# Shaping a minibinder against PuuR

The target is the bacterial HTH-type transcriptional regulator PuuR: MSDYNIGAKIKKLRLAKKLTLQAVAKETGFSPALISQIENNNVSPPIATLSKIANFFDVKIGLFFIEDEEECRYEVVRKGEGKLIPRVISRSGTSQGYSYESLSFRKQNKKMEPFLLTVTEKAHEENTYSHDGEEFLFVVQGNAELLLEDERISLDEGDCVYFDSSLRHRLLSKDGSEVKVLAVVTR

The starting binder has 63 residues and four helices: SLSEANTRYLRNYLKENIDSLTEDEVWFFMRIVVRNIGRFLMAVADEDIDLGAELNDAIQRMI

In silico complex, binder last:
Amino acid sequence: MSDYNIGAKIKKLRLAKKLTLQAVAKETGFSPALISQIENNNVSPPIATLSKIANFFDVKIGLFFIEDEEECRYEVVRKGEGKLIPRVISRSGTSQGYSYESLSFRKQNKKMEPFLLTVTEKAHEENTYSHDGEEFLFVVQGNAELLLEDERISLDEGDCVYFDSSLRHRLLSKDGSEVKVLAVVTR
Amino acid sequence: SLSEANTRYLRNYLKENIDSLTEDEVWFFMRIVVRNIGRFLMAVADEDIDLGAELNDAIQRMI
Repeated sequence: MSDYNIGAKIKKLRLAKKLTLQAVAKETGFSPALISQIENNNVSPPIATLSKIANFFDVKIGLFFIEDEEECRYEVVRKGEGKLIPRVISRSGTSQGYSYESLSFRKQNKKMEPFLLTVTEKAHEENTYSHDGEEFLFVVQGNAELLLEDERISLDEGDCVYFDSSLRHRLLSKDGSEVKVLAVVTR
Repeated sequence: SLSEANTRYLRNYLKENIDSLTEDEVWFFMRIVVRNIGRFLMAVADEDIDLGAELNDAIQRMI
């Protein structure tokens, strides 16, 4: 049984606004046949198609992937019950990432994203990141190094740092040993 | 949570588009993947392992 139906949500929006397939097709630039195929799950639309449909209905594209669920205003995540996304090495061997565990995945309307990061990589390249928001890091275990703009900041176990994420930054293991860091990221 | 069919749709969608996602799209899809991690990992098995790595990289750039 499907708990999510992208086509059904599109049809529900169209019918709630009392629009024909032709009206939606006209405003989105797609054929009525294509809109019908999407609504009936006969065609899997690309993101550009979904984005045009979302813009026409004045909804965020995320609506099409979200189940209606009761509002969840808090959650307790016990040690070891976080949602782990393991580090994956591509077949080419070029991808390197944190292993991370999401510490909140049921709370609705979150303003913060808490992760437990596992970092094993020391500086190999000078790649840094920059994005909107603010970030707080707390070293739970091990010794980390934070590249922050032109600084290399040593963060020992128990140390923390708070910074604007728009500053160029990269979190690394100081010596290649495993480091566990609590990260809270906002936007 | 996602059905098995919608999880395969999401996998295929991400496989085609991961390199062109905006920051907001990366966060949005990260939240969906995390909520459905067991089904998503089954969907990206041996033939889609590079997708898993690319998603991790995209999320890392947001942390």

The site spans a helical region of the target, including I47 and F65, strands bearing Y100, E113, F115 and V185, and loops around V88, Y98, H131 and R187. Every structure and binding outcome here is computed, and none is measured.

Edits always refer to the binder. Each variant is made from and compared with the reference, the best design so far.

## The binder's long helices and tail

Is predicted binding diminished in the variant with Y13→M, E23→L, E54→I and Q60→Y?

Prediction: Yes, it is diminished, and no reliable pose emerges. In the reference, Y13 in helix 1 rests on target I47, E23 in helix 2 lies against target H131, and E54 in helix 4 has no stable partner. Q60, also in helix 4, hydrogen-bonds to target Y129 and the backbone of target Y98. Tyrosine may fit poorly there, but no edit is isolated.

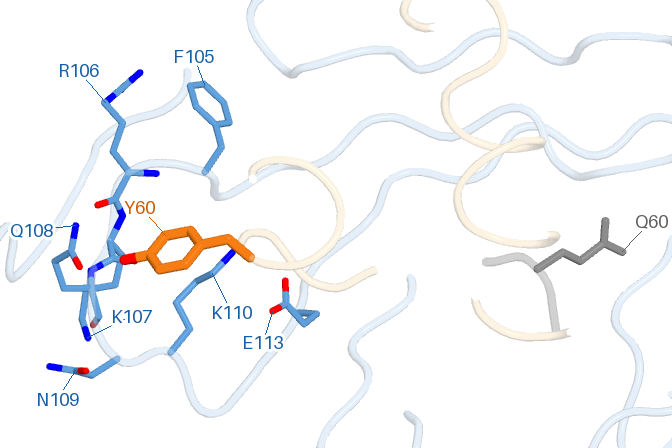
Q60→Y, overlaid on the reference pose, with target residues F105 to K110 and E113; old side chains are gray, new ones orange and the target's blue. Dashes in these pictures mark polar contacts in a single prediction; the text goes by what most predictions agree on, which may be fewer bonds.

Consider I49→D and I63→N. Do they raise, lower or preserve predicted binding?

Prediction: They roughly preserve it, so the reference stays. I49 in helix 4 lies against target V88 and R91, whereas aspartate only grazes R91. At the tail, asparagine trades I63's packing on target Y98, F115, L117 and V185 for a hydrogen bond to Y98. The backbone bond to target H169 survives, which may help explain the tolerance.

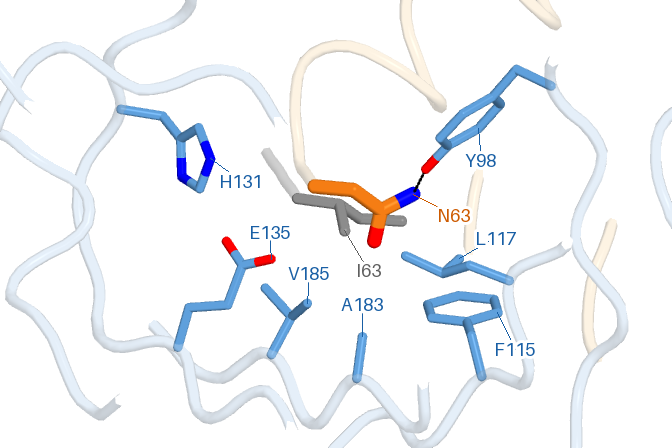
I63→N with target Y98, F115, L117 and V185.

Would skipping the variant with L2→I, V34→Y, Q60→Y and I63→N mean missing a better predicted binder?

Prediction: No, binding declines, and the pose is uncertain. L2, near the N-terminus, only brushes target F65. V34 in helix 2 nestles against target K83, I85 and S102, where tyrosine may be too large. Since I63→N was tolerated earlier, suspicion falls mainly on the tyrosines at 34 and 60.

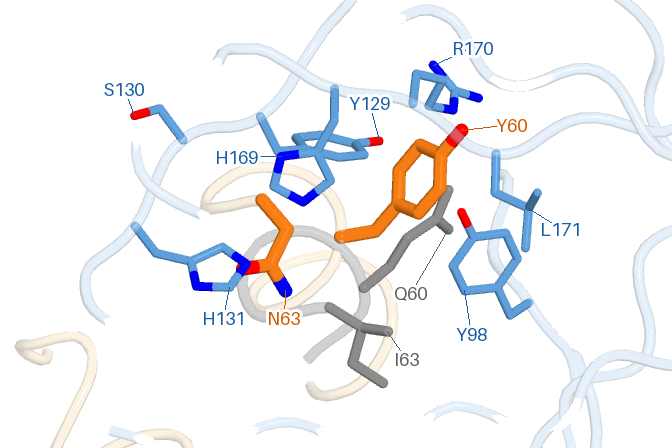
I63→N and Q60→Y, overlaid on the reference pose, with target Y98, Y129, H131 and H169.

Is predicted binding diminished in the variant with N6→W and N56→D?

Prediction: No, it is greatly enhanced, and this variant becomes the reference. In helix 1, N6 touches target Y4, while tryptophan settles on target F65. In helix 4, N56 hydrogen-bonds to the backbone of target P86; aspartate instead bonds to the backbone of target V88 and forms a salt bridge with target R87. Binder L41 also gains contact with V88. Both aromatic packing and charge pairing could contribute.

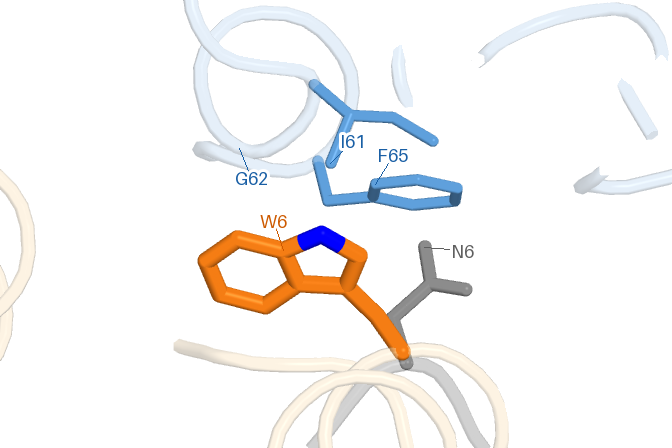
N6→W, with the old binder overlaid on the new pose, beside target I61, G62 and F65.

## Helix 2 and the loop that follows

Consider R35→I, I37→Y, G38→W and M62→Y. Do they raise, lower or preserve predicted binding?

Prediction: They lower it sharply, leaving no dependable pose. R35 in helix 2 and G38 in the following loop only skim the target. Between them, I37 lies on target K83 and F105, while M62 in helix 4 holds target H131 through packing and a backbone bond. Three new aromatic side chains may crowd the interface, and losing glycine may strain the loop.

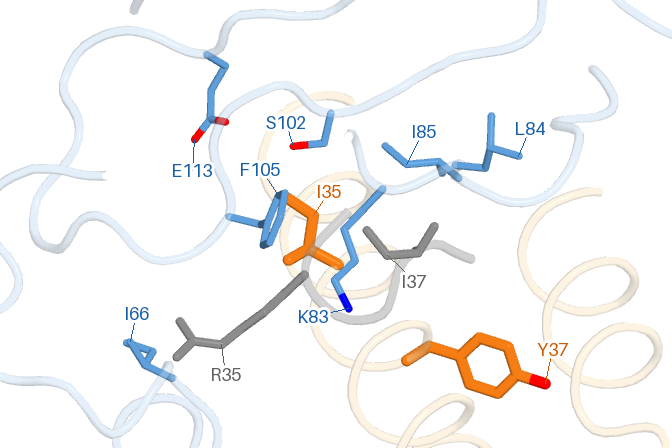
R35→I and I37→Y with target I66, K83, I85 and F105.

Would leaving out the variant with E23→A and I59→L mean missing a better predicted binder?

Prediction: No, binding falls steeply, and the binder cannot be placed with confidence. E23 lies against target H131 and hydrogen-bonds to the backbone of target D132, despite their like charges. Alanine cannot make side-chain hydrogen bonds. Because I59 in helix 4 hardly reaches target Y100 and changes conservatively, E23→A is the likelier cause.

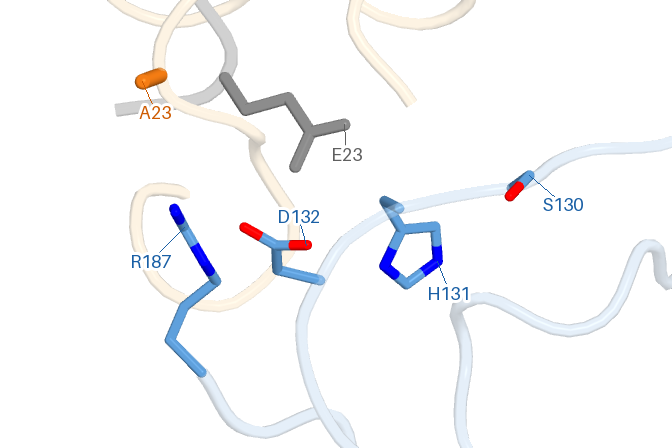
E23→A, overlaid on the reference pose, with target H131, D132 and R187.

Is predicted binding diminished in the variant with R31→P and G52→Y?

Prediction: Yes, severely. Arginine and proline at 31 both just graze target E113. In helix 4, tyrosine turns G52's light touch on target V88 into packing and bonds to the backbone of target P86, though binder L41 loses V88. Proline lacks the backbone NH a helix needs, so distortion of helix 2 may outweigh the new contacts.

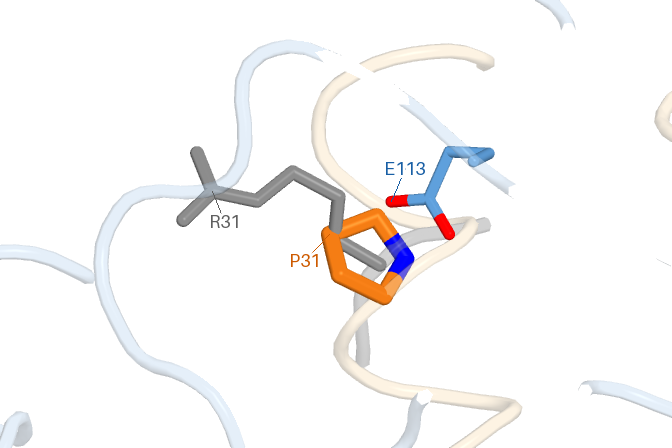
R31→P beside target E113.

## From helix 1 across to helix 4

Consider W6→N and Q60→R. Do they raise, lower or preserve predicted binding?

Prediction: They lower it greatly, and the pose shifts. Asparagine leaves target F65 for target Y4 and I6. Q60 fits against target R87, G97 and Y98, bonding to the Y98 backbone. Arginine loses that bond and pairs with target E121, but also approaches the positive target R170. Either edit could be responsible, and the new salt bridge does not rescue the variant.

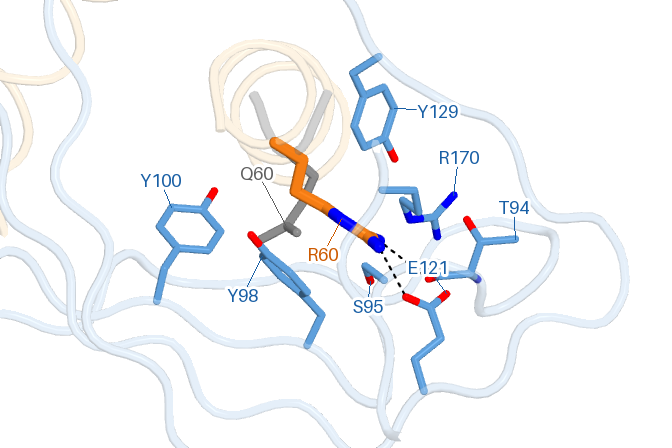
Q60→R with target Y98, E121 and R170.

Would passing over the variant with E25→L, V34→A, I37→M and L41→M mean missing a better predicted binder?

Prediction: No, binding is far weaker, and the binder shifts. Position 25 in helix 2 has no steady partner either way. M37 keeps target F105 but loses K83, and M41 in helix 3 keeps target V88. V34 sits against target F115, whereas alanine only brushes its surroundings, suggesting an underfilled hydrophobic patch.

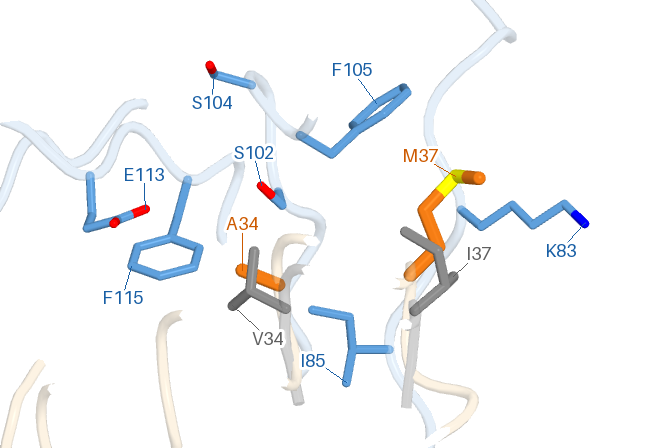
I37→M and V34→A with target K83, I85, F105 and F115.

Is predicted binding diminished in the variant with W6→E, R31→Q, I37→G and D50→E?

Prediction: No, it is enhanced, and this variant becomes the reference. E6 still lies on target F65, albeit near the like-charged target E67, and binder Y9 and L10 join it on F65. Unlike the loosely engaged arginine, Q31 hydrogen-bonds to target E113 and the K110 backbone. G37 gives up packing on target K83 and F105. In helix 4, D50 scarcely reaches target R91, but the longer glutamate makes a salt bridge and bonds to its backbone. The new polar contacts plausibly help, though credit cannot be divided.

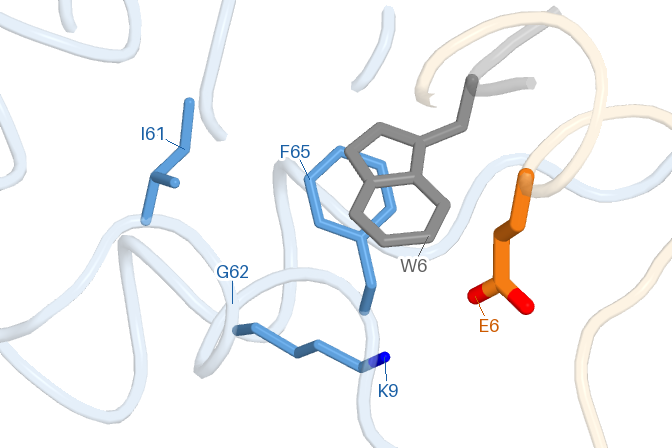
W6→E with target K9, I61, G62 and F65.

Consider E16→D and I49→T. Do they raise, lower or preserve predicted binding?

Prediction: They leave it about the same, and neither is kept. E16 in helix 1 skims target I47, a contact the shorter aspartate does not sustain. Isoleucine and threonine at 49 both graze target V88 and I89. These positions appear peripheral.

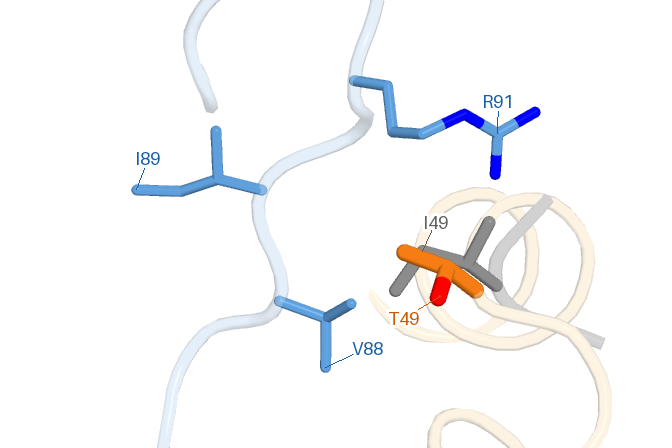
I49→T with target V88, I89 and R91.

Would omitting the variant with D24→N, W27→E, Q60→M and M62→N mean missing a better predicted binder?

Prediction: No, binding drops markedly. In helix 2, N24 reduces a salt bridge with target R187 to a hydrogen bond. E27 pairs with R187 but forfeits tryptophan's broad packing over target E113, V185, T186 and R187. M60 cannot bond to the target Y98 backbone as glutamine does, and N62 loosens the hold on target H131. These losses probably add up.

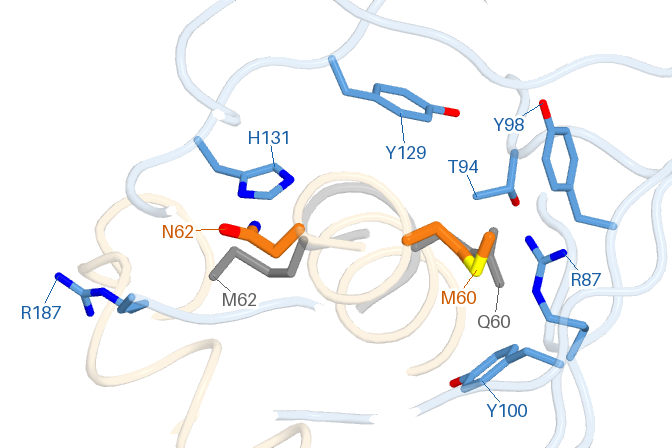
Q60→M and M62→N with target R87, Y98, Y100 and H131.

Is predicted binding diminished in the variant with E6→P, L41→R, E50→L and Q60→E?

Prediction: Yes, by a wide margin. Proline moves from target F65 to Y4 and may disturb helix 1. R41 leaves target V88 for P86, and L50 cannot pair with target R91. E60 bonds to target Y129 rather than the Y98 backbone, perhaps because glutamate lacks glutamine's hydrogen-bond donor. No single loss can be blamed.

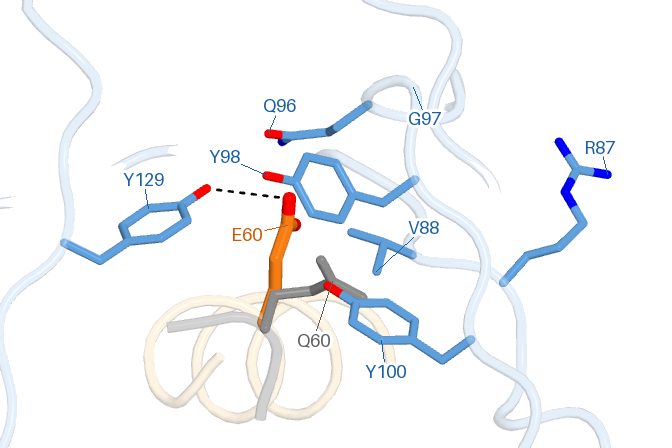
Q60→E with target R87, G97, Y98 and Y129.

Consider A5→F and V34→K. Do they raise, lower or preserve predicted binding?

Prediction: They lower it substantially. Alanine and phenylalanine at 5, in helix 1, both rest on target Y4. K34 keeps valine's contacts with target S102 and F115 and pairs with target E113, but loses target F105 and nears the positive target K110. Binder E23 also loses its salt bridge to target R187. A charge in this largely hydrophobic spot is the likelier problem.

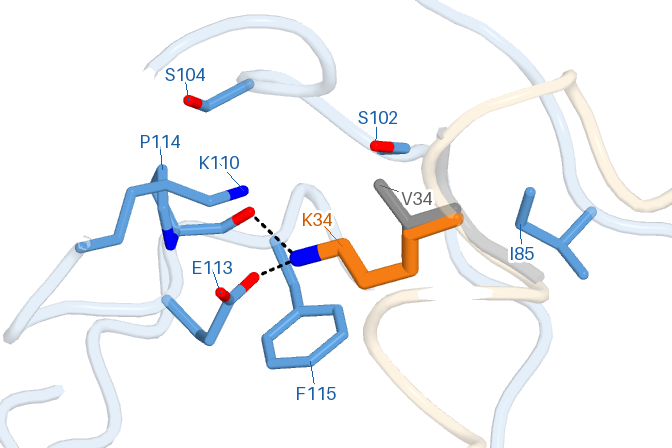
V34→K with target S102, K110, E113 and F115.

Would skipping the variant with R8→I, E16→G, V33→W and A53→D mean missing a better predicted binder?

Prediction: No, binding declines. Positions 8 and 16 in helix 1 make little or no contact. In helix 2, V33 grazes target I85, while tryptophan packs against target I85, Y100 and F115. In helix 4, D53 gives up alanine's contact with target V88 but hydrogen-bonds to target S90 and S92. Meanwhile, binder M30 loses target F115 and Q31 loses its bond to target E113, so the tryptophan may displace its neighbors.

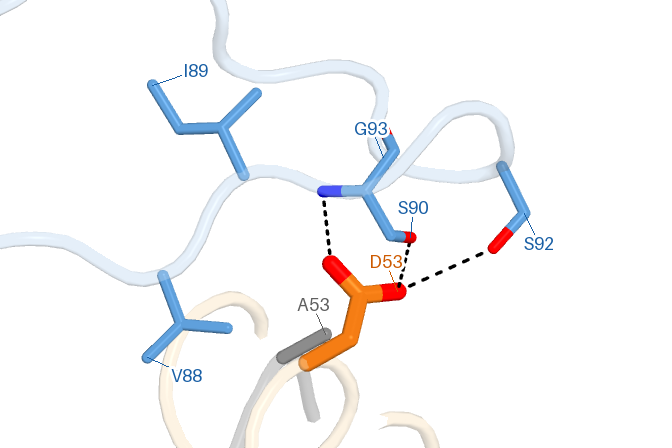
A53→D with target V88, S90 and S92.

## The binder's two ends

Is predicted binding diminished in the variant with E6→N and R8→Q?

Prediction: No, it is about unchanged, and the reference stays. N6 keeps glutamate's contact with target F65, bonds to its backbone and removes the like-charge pairing with target E67. Why this brings no gain is unclear. Position 8 remains without a steady partner.

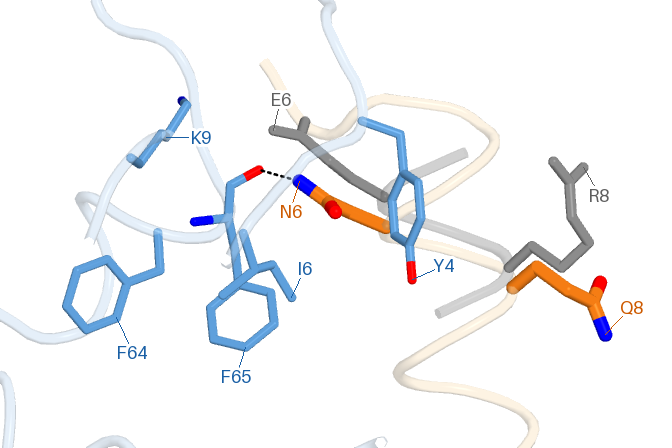
E6→N and R8→Q with target Y4, I6, K9 and F65.

Consider Y13→K and I63→L. Do they raise, lower or preserve predicted binding?

Prediction: They roughly preserve it, and neither is kept. K13 retains tyrosine's contact with target I47, loses target I61 and hydrogen-bonds to target S44. L63 stays on target Y98 and F115 but loses Y100, L117 and the H169 backbone bond, so that bond appears dispensable. Gains and losses may balance.

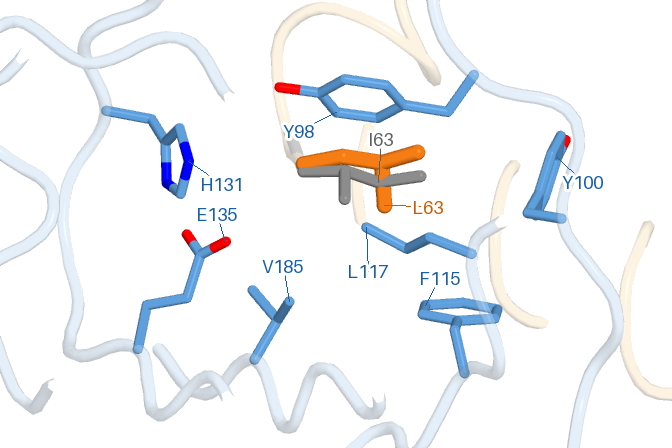
I63→L with target Y98, Y100, F115 and L117.

## What PuuR wants from a binder

The best design carries N6→E, R31→Q, I37→G, D50→E and N56→D, and is predicted to bind far better than the start, with a confidently modelled interface: SLSEAETRYLRNYLKENIDSLTEDEVWFFMQIVVRNGGRFLMAVADEDIELGAELDDAIQRMI

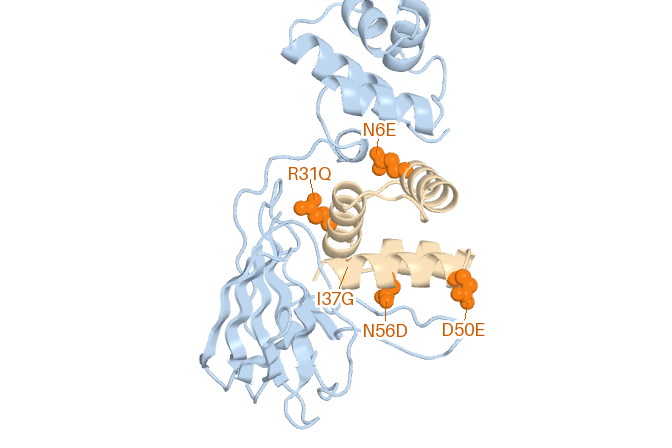
The final complex, with the target pale blue, the binder pale orange and side chains that differ from the start as orange spheres.

Since edits always come in groups, advice on single positions is inferred. The predictions favor a hydrophobic center on helix 2: a large aromatic at 27 over target V185, methionine at 30 and a compact valine at 34 against target F115. Binder Y9 and L10 cover target F65, and L41 meets target V88.

Around these, the predictions favor acidic residues facing target arginines: E23 and D24 at R187, E50 at R91 and D56 at R87. Glutamine suits 31, beside target E113, and 60, at the target Y98 backbone; every variant replacing Q60 fares worse. Positions 6, 13, 49 and 63 accept some variety.

The predictions argue against proline in helices, bulk crowded around positions 33 to 38, shrinking or charging position 34, and giving up existing packing or hydrogen bonds for a new salt bridge.